The target was quinol monooxygenase from Enterobacteriaceae: MAHPLQVIAHYYVRDGKADQVASALQALAEATRTEPGNRSYAFFQSCENPLHFVILERYSTERGLEEHRATGHFQTIATDIIAPLLQRKEVETFIVSDDGG

The starting design was a 94-residue minibinder: EPYVYRGPFDERYPGLEIEIIVTRERNHAHFLVHVAPEGELDEAGPGGLLFGVEYPLKPDDPRTLEELAERYLEEIRDIARERNPAKLPALAAR

Computed backbone of the complex, before any changes:
Amino acid sequence: MAHPLQVIAHYYVRDGKADQVASALQALAEATRTEPGNRSYAFFQSCENPLHFVILERYSTERGLEEHRATGHFQTIATDIIAPLLQRKEVETFIVSDDGG
Amino acid sequence: EPYVYRGPFDERYPGLEIEIIVTRERNHAHFLVHVAPEGELDEAGPGGLLFGVEYPLKPDDPRTLEELAERYLEEIRDIARERNPAKLPALAAR
Repeated sequence: MAHPLQVIAHYYVRDGKADQVASALQALAEATRTEPGNRSYAFFQSCENPLHFVILERYSTERGLEEHRATGHFQTIATDIIAPLLQRKEVETFIVSDDGG
Repeated sequence: EPYVYRGPFDERYPGLEIEIIVTRERNHAHFLVHVAPEGELDEAGPGGLLFGVEYPLKPDDPRTLEELAERYLEEIRDIARERNPAKLPALAAR
């Protein structure tokens, strides 16, 4: 049975790279929101640590998340542009109910 | 081709084990991390603490997957301890 997903990603950005990552995330978010399986995509920069970003993503099903990771914009922006600018990335995925659970 | 590390998680939680599955992409290393009570790492399903960590690598980084696991293991333990402080005691109590 297909279930909605909540993804929480943490980006820990390399010194001096926060503005580049923020610009790339804006482009990634705009592209991701066009995907049929994406329900929402928002990113936030920590006031306490400007090198720390949190990304909140919702997908209708696991297939929607798989398709997201296979898109050209994910491969280009997230993998080729953003990843080299990070110290690390942490990702958790949760199955959620449609009513917010 | 993936490298799998499995061992004790933390002396403060002697009943917990950690498993790290390491793979390498063109510009990063990916670590799938699973912390669970002894004997539960092989169970299907959402038992324990499960998350992914990625670190950037230069394309010509000479380290093997095992060397990468050794390099990042303690940092990954730190991440696991900080991610959900209430979950570790609950897991250890099982």

The site comprised a target strand, Q87 to T93, and the helical surface beside it. In the starting design, binder strand 4 paired with this strand through backbone hydrogen bonds, from G52 to target V91 and from E54 to target K89. Binder I79 and R83 met target R88, E90 and E92, while the binder loop bearing R26 and N27 reached target T79 and D80. All structures and outcomes described here were computational predictions, untested by experiment.

Each trial made one or two replacements in the binder and was compared with the parent, the best design up to that point.

## Trial 1: A29V/D78R

Neither A29, in strand 3, nor D78, in helix 1, had a steady contact with the target. The variant was predicted to bind more tightly and became the parent. V29 made no steady contact either, R78 lay near the like charge of target R88, and binder N27 gained a hydrogen bond to target D80. The contacts at the replaced positions did not explain the gain, and neither replacement could be credited alone.

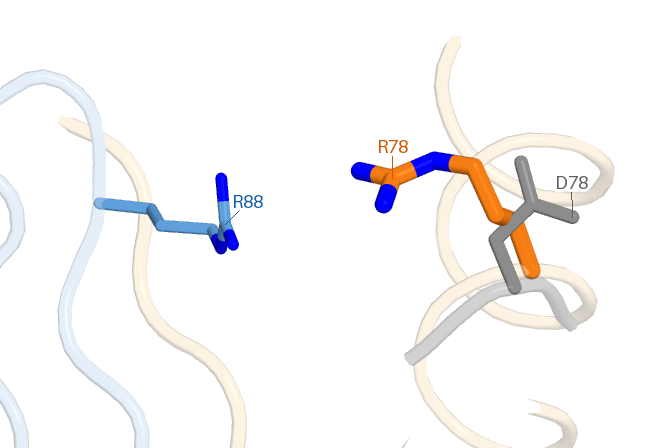
D78R beside target R88, with the old side chain in gray, the new one in orange and the target residue in blue. The close-ups each come from a single predicted structure, whose polar contacts are dashed; some don't hold up in repeat predictions, and the text doesn't count them.

## Trial 2: I79N

I79, in helix 1, rested against target R88 and E90. With asparagine there, the design was predicted to bind far more weakly, and it could not be placed reliably on the target. Isoleucine probably covered the hydrocarbon stems of these charged side chains, which a small polar residue would do poorly.

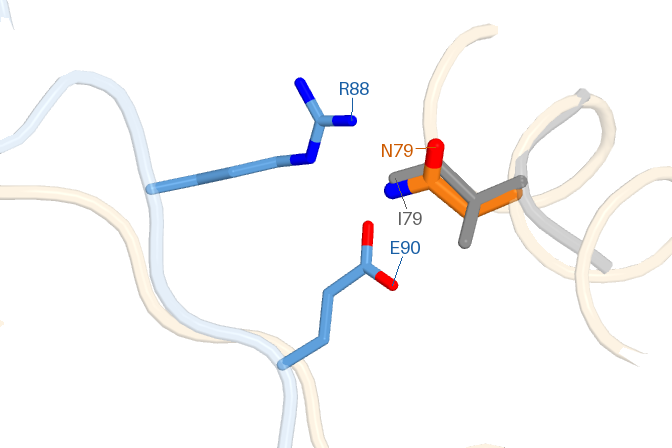
I79N laid onto the parent's pose, with target R88 and E90.

## Trial 3: E54I

E54, in strand 4, engaged target K89 through backbone pairing, packing and a salt bridge. The isoleucine variant was predicted to bind much more weakly. No dependable model of its complex emerged. Isoleucine generally suits strands, so the likelier cause was the loss of a flexible, acidic partner for the lysine.

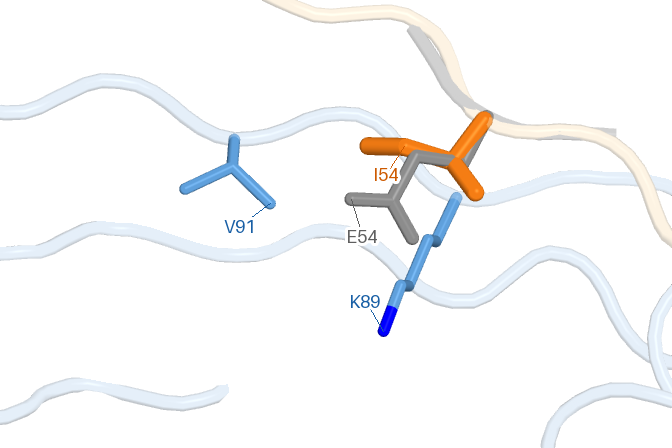
E54I with target K89 and V91.

## Trial 4: E75W

Tryptophan replaced E75, a helix 1 residue that formed a salt bridge with target R88. Predicted binding was far weaker, and the binder's position became uncertain. Removing the charge pair and introducing a bulky ring may both have contributed.

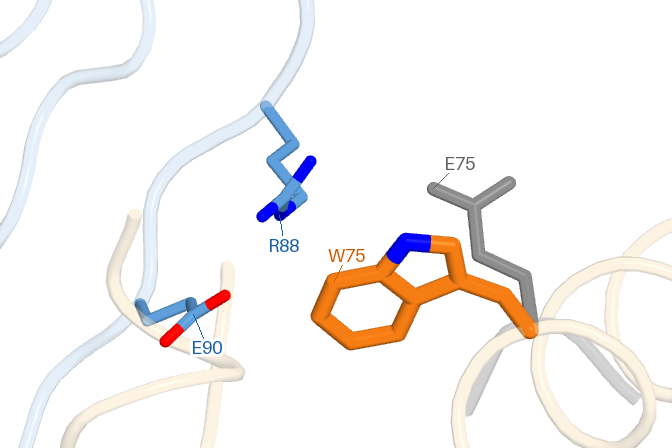
E75W superimposed on the parent's pose, beside target R88 and E90.

## Trial 5: H28F

H28, in strand 3, had no persistent contact with the target. Phenylalanine at this position was predicted to tighten binding and was carried forward. Its ring lay against target T79, suggesting that a more hydrophobic side chain extended the interface onto the target helix, where threonine offers a methyl group.

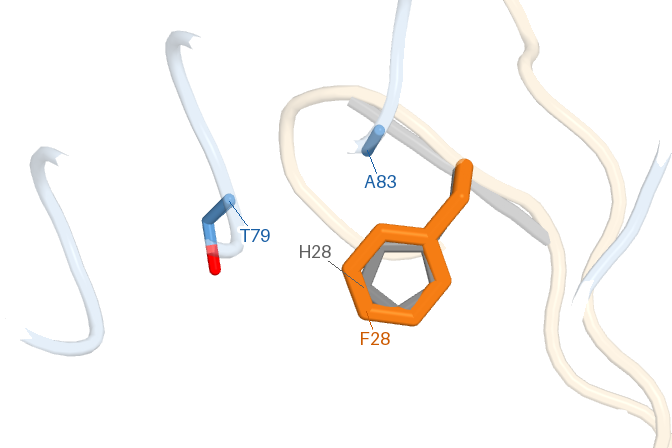
H28F with target T79 and A83.

## Trial 6: R26E

In the parent, loop residue R26 formed a salt bridge with target D80 and hydrogen bonds to the side chain and backbone of target Q75. With its charge reversed, the design was predicted to bind far more weakly. E26 found no steady partner, binder N27 lost its hydrogen bond to the backbone of target T79, and binder P56 lost contact with target L86. The arginine had probably helped hold the loop against the target.

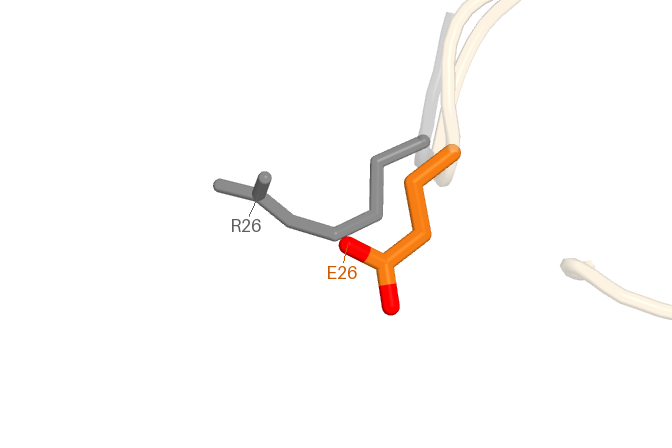
R26E, with the parent binder laid onto the new pose and no target residue near enough to be drawn.

## Trial 7: I79Y

I79, which packed against target R88 and E90, was replaced by tyrosine. A large drop in predicted affinity followed. Y79 still touched target R88 but no longer E90, so the larger, flat ring apparently fitted this surface less well than the compact, branched isoleucine.

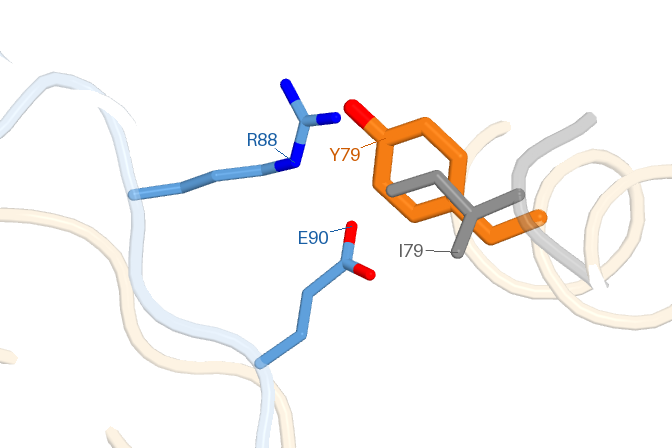
I79Y beside target R88 and E90.

## Trial 8: R26L

Leucine took the place of R26, the partner of target Q75 and D80. This variant was predicted to bind much more weakly. L26 had no steady contact, binder N27 lost its hydrogen bonds to target T79 and D80, and binder P56 parted from target L86. Since a neutral residue also fared badly, the result for R26E probably reflected the missing arginine, and not just repulsion between acids.

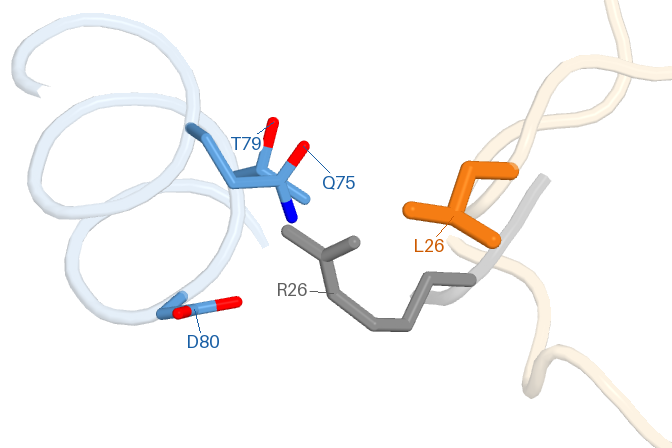
R26L with target Q75, T79 and D80.

## Trial 9: E75Y

E75, which only grazed target R88 in the model of this parent, was changed to tyrosine. The design was predicted to bind far more weakly and had no well-defined placement on the target. So light a contact hardly explained so large a loss, although both aromatic replacements were consistent with a need for negative charge, or limited room, near target R88.

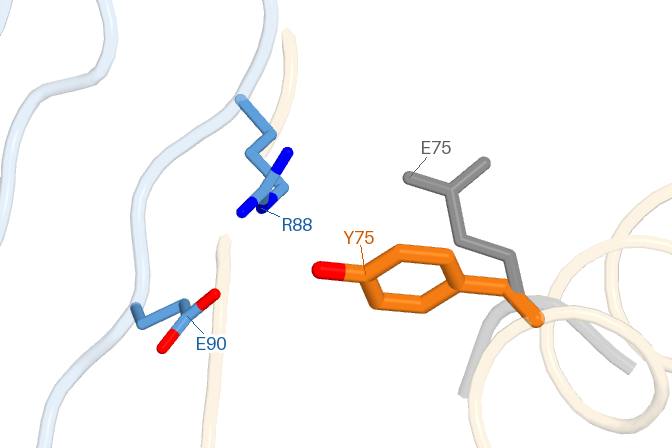
E75Y laid onto the parent's pose, with target R88 and E90.

## Trial 10: V53L/I79L

V53, in strand 4, lay against target E90, and I79 against target R88 and E90. With leucine at both positions, the binder was predicted to bind more weakly. L53 kept its contact, whereas L79 touched only target R88. The lost contact echoed I79Y and suggested that side-chain shape mattered at position 79, but the two replacements were not tested separately.

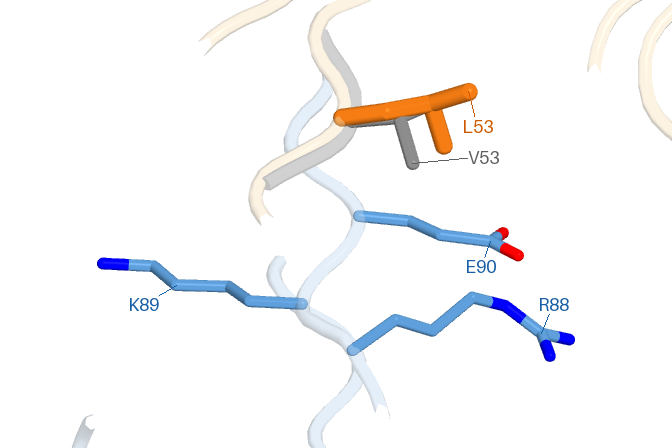
V53L with target R88, K89 and E90.

## Trial 11: F51I

F51, in strand 4, made only glancing contact with target V91 and E92. Isoleucine left predicted binding essentially unchanged, and the parent was retained. I51 packed against target E92, and binder R83 gained packing and a hydrogen bond with target H10. These additions brought no evident benefit, and position 51 seemed to accept either hydrophobic residue.

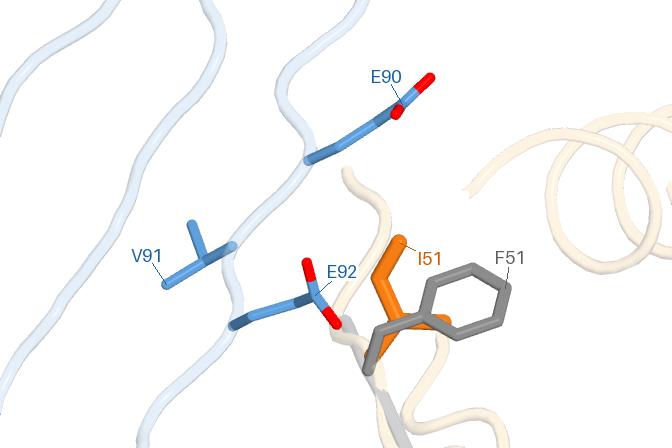
F51I beside target E90, V91 and E92.

## Trial 12: G52E

G52, in strand 4, met target V91 through backbone hydrogen bonding alone. The glutamate variant was predicted to bind more tightly and became the new parent. E52 preserved the pairing, packed against target V91 and formed a salt bridge with target R69. The added charge pair was a likely cause, perhaps helped by the removal of a flexible glycine from a strand.

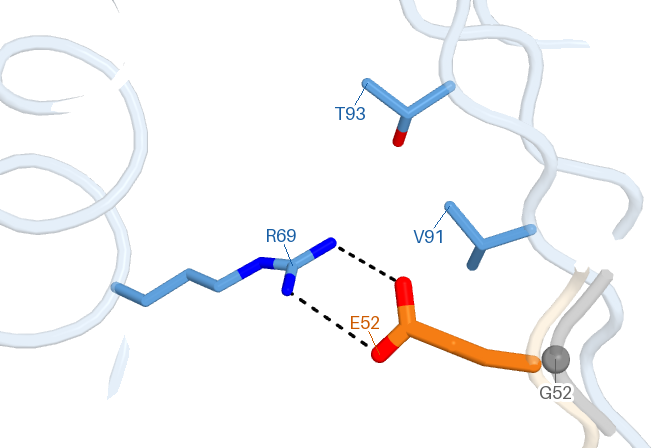
G52E with target R69, V91 and T93.

## Trial 13: P56F/R83H

P56, in strand 4, sat against target L86 and Q87, while loop residue R83 formed salt bridges with target E90 and E92. Together the replacements were predicted to weaken binding greatly. F56 lay against target A83 and P84 instead, H83 scarcely reached the two glutamates, and binder R78 was no longer close to target R88. Histidine, shorter and mostly neutral, was probably a poor substitute for arginine, though either replacement could have caused the loss.

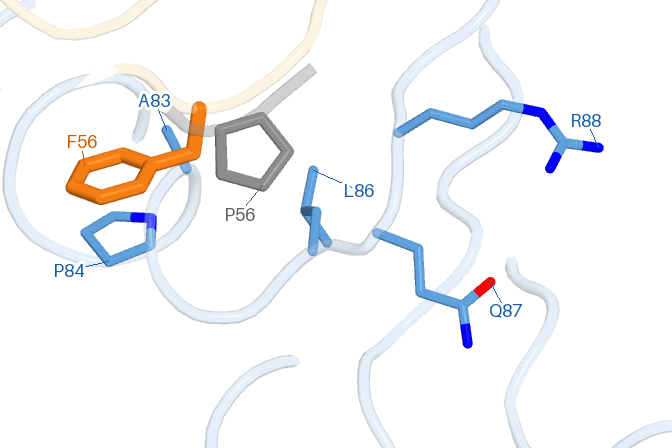
P56F with target A83, P84, L86, Q87 and R88.

## Trial 14: E52K

Lysine replaced E52, which contacted target V91 and formed the salt bridge with target R69. The result was predicted to bind more weakly. K52 kept the backbone pairing but lost the packing against target V91 and put a positive charge beside target R69. This supported the inference that glutamate had helped through its particular side chain, beyond simply displacing glycine.

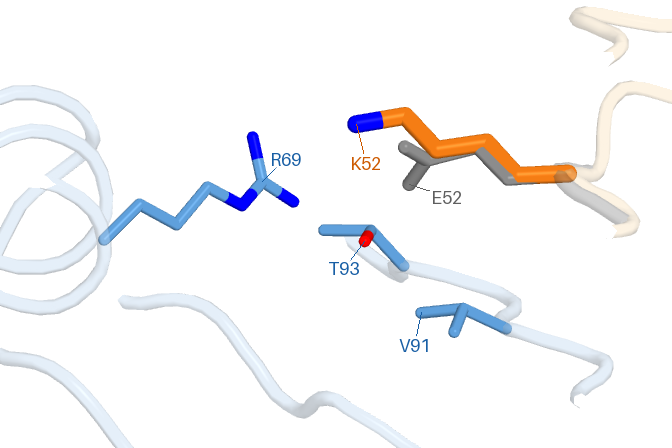
E52K beside target R69, V91 and T93.

## Trial 15: F51Y/P56W

In strand 4 of the parent, F51 touched target E92 and P56 touched target L86 and Q87. The double variant was predicted to bind far more weakly. Y51 kept its contact, but W56 shifted to target A83 and P84, and binder N27 lost its hydrogen bonds to target T79 and D80. As in trial 13, a large ring at position 56 may have disturbed the fit, but neither trial isolated it.

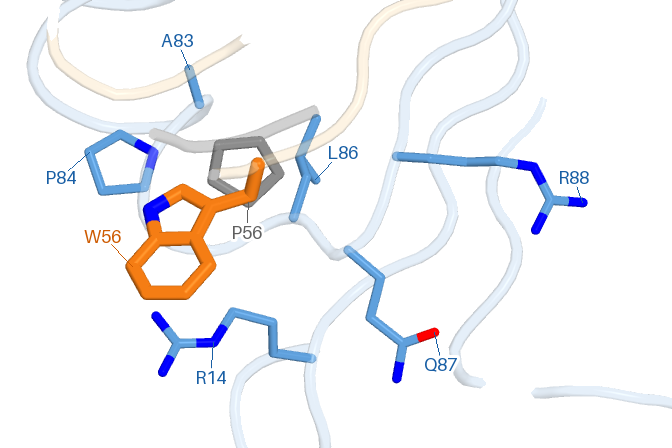
P56W with target R14, A83, P84, L86, Q87 and R88.

## Trial 16: V53E

V53 lightly brushed target K89 and E90 in this parent. Predicted binding was weaker with glutamate in its place. E53 formed a salt bridge with target R88 but also lay against the like-charged target E90, which lost its contact with binder I79. These costs apparently outweighed the new bridge, the added contacts of binder R26 with target Q75 and T79, and the separation of binder R78 from target R88.

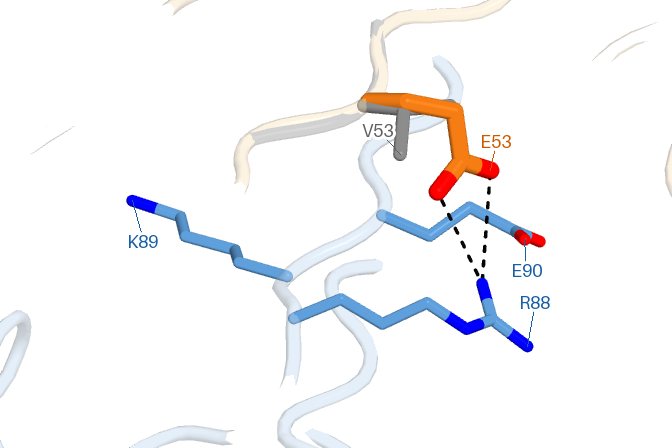
V53E beside target R88, K89 and E90.

## Trial 17: F28Y

F28, whose ring rested on target T79, was replaced by tyrosine. The variant was predicted to bind about as tightly as the parent, which was kept. Y28 made the same contact, suggesting that the ring did the work and the hydroxyl added little.

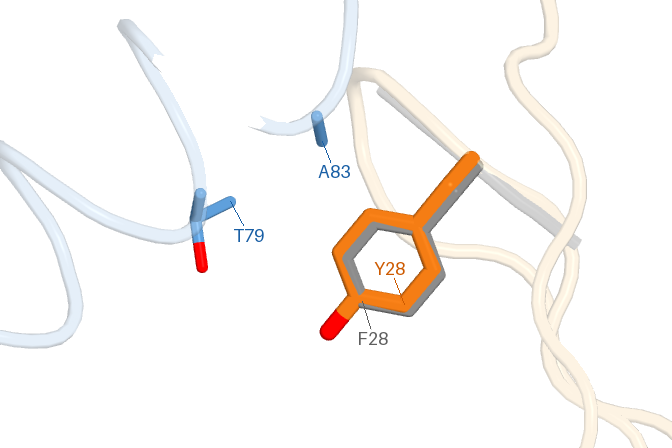
F28Y beside target T79 and A83.

## Trial 18: E54R

E54 paired with the backbone of target K89 and packed against that residue. With arginine here, the design was predicted to bind more weakly. R54 retained both contacts but brought its charge near target R69. Repulsion probably outweighed the packing gained by binder R26 on target T79 and by binder F28 on target A83 and K89.

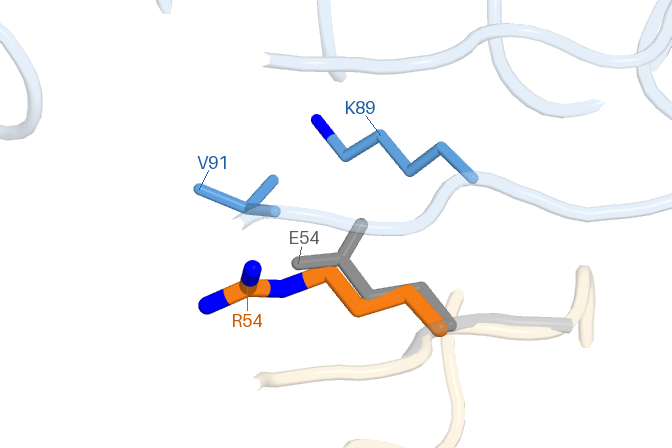
E54R with target K89 and V91.

## Trial 19: R26L

R26L was tried again, now in the parent carrying G52E, where the only steady contact of R26 was its salt bridge with target D80. The variant was predicted to bind more weakly, though the loss was smaller than in trial 8. L26 again had no lasting contact. The arginine had less to lose in this parent, and binder E52 may have helped steady the complex.

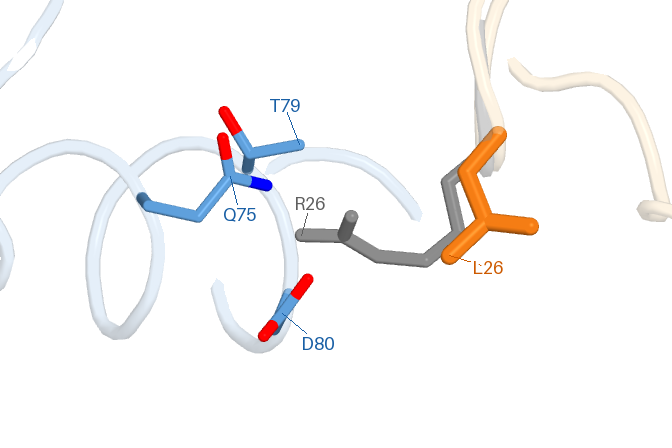
R26L beside target Q75, T79 and D80.

## The final design and the preferences of the site

The best design overall arose in trial 12 and carried A29V/D78R, H28F and G52E: EPYVYRGPFDERYPGLEIEIIVTRERNFVHFLVHVAPEGELDEAGPGGLLFEVEYPLKPDDPRTLEELAERYLEEIRRIARERNPAKLPALAAR

It was predicted to bind far more tightly than the starting design, and its interface was modelled with confidence.

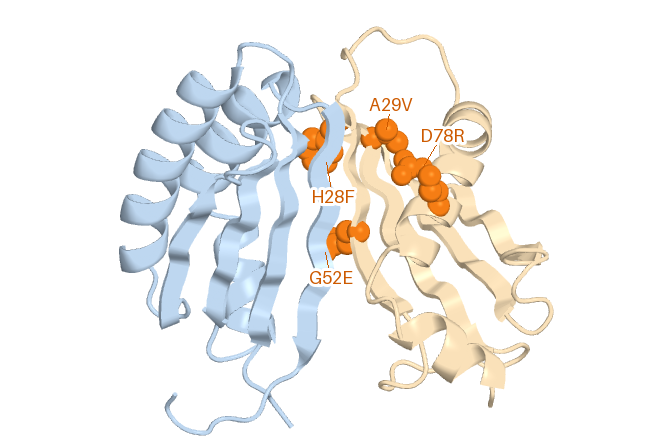
The final complex, with the target in pale blue, the binder in pale orange and the side chains that differ from the start as orange spheres.

The predictions favored a binder strand paired with the backbone of target K89 and V91, with glutamates at binder positions 52 and 54 to complement target R69 and K89. Around target R88, E90 and E92, they favored a mixed binder surface: an acid at 75, isoleucine at 79 and valine at 53. Binder Y55, P56 and R83 added packing and salt bridges, although none was tested alone. Against the target's helical surface, the preferred binder residues were arginine at 26 for target D80 and phenylalanine or tyrosine at 28 for target T79, with N27 supplying hydrogen bonds. Binder position 51 accepted phenylalanine or isoleucine, and V29 and R78 were supported only as a pair.

On the binder, the predictions disfavored positive charge at 52 or 54, isoleucine at 54, glutamate at 53, aromatic rings at 75, asparagine or tyrosine at 79, and loss of the arginine at 26. Large rings at 56, histidine at 83 and leucines at 53 and 79 were also suspect, on the evidence of paired replacements only.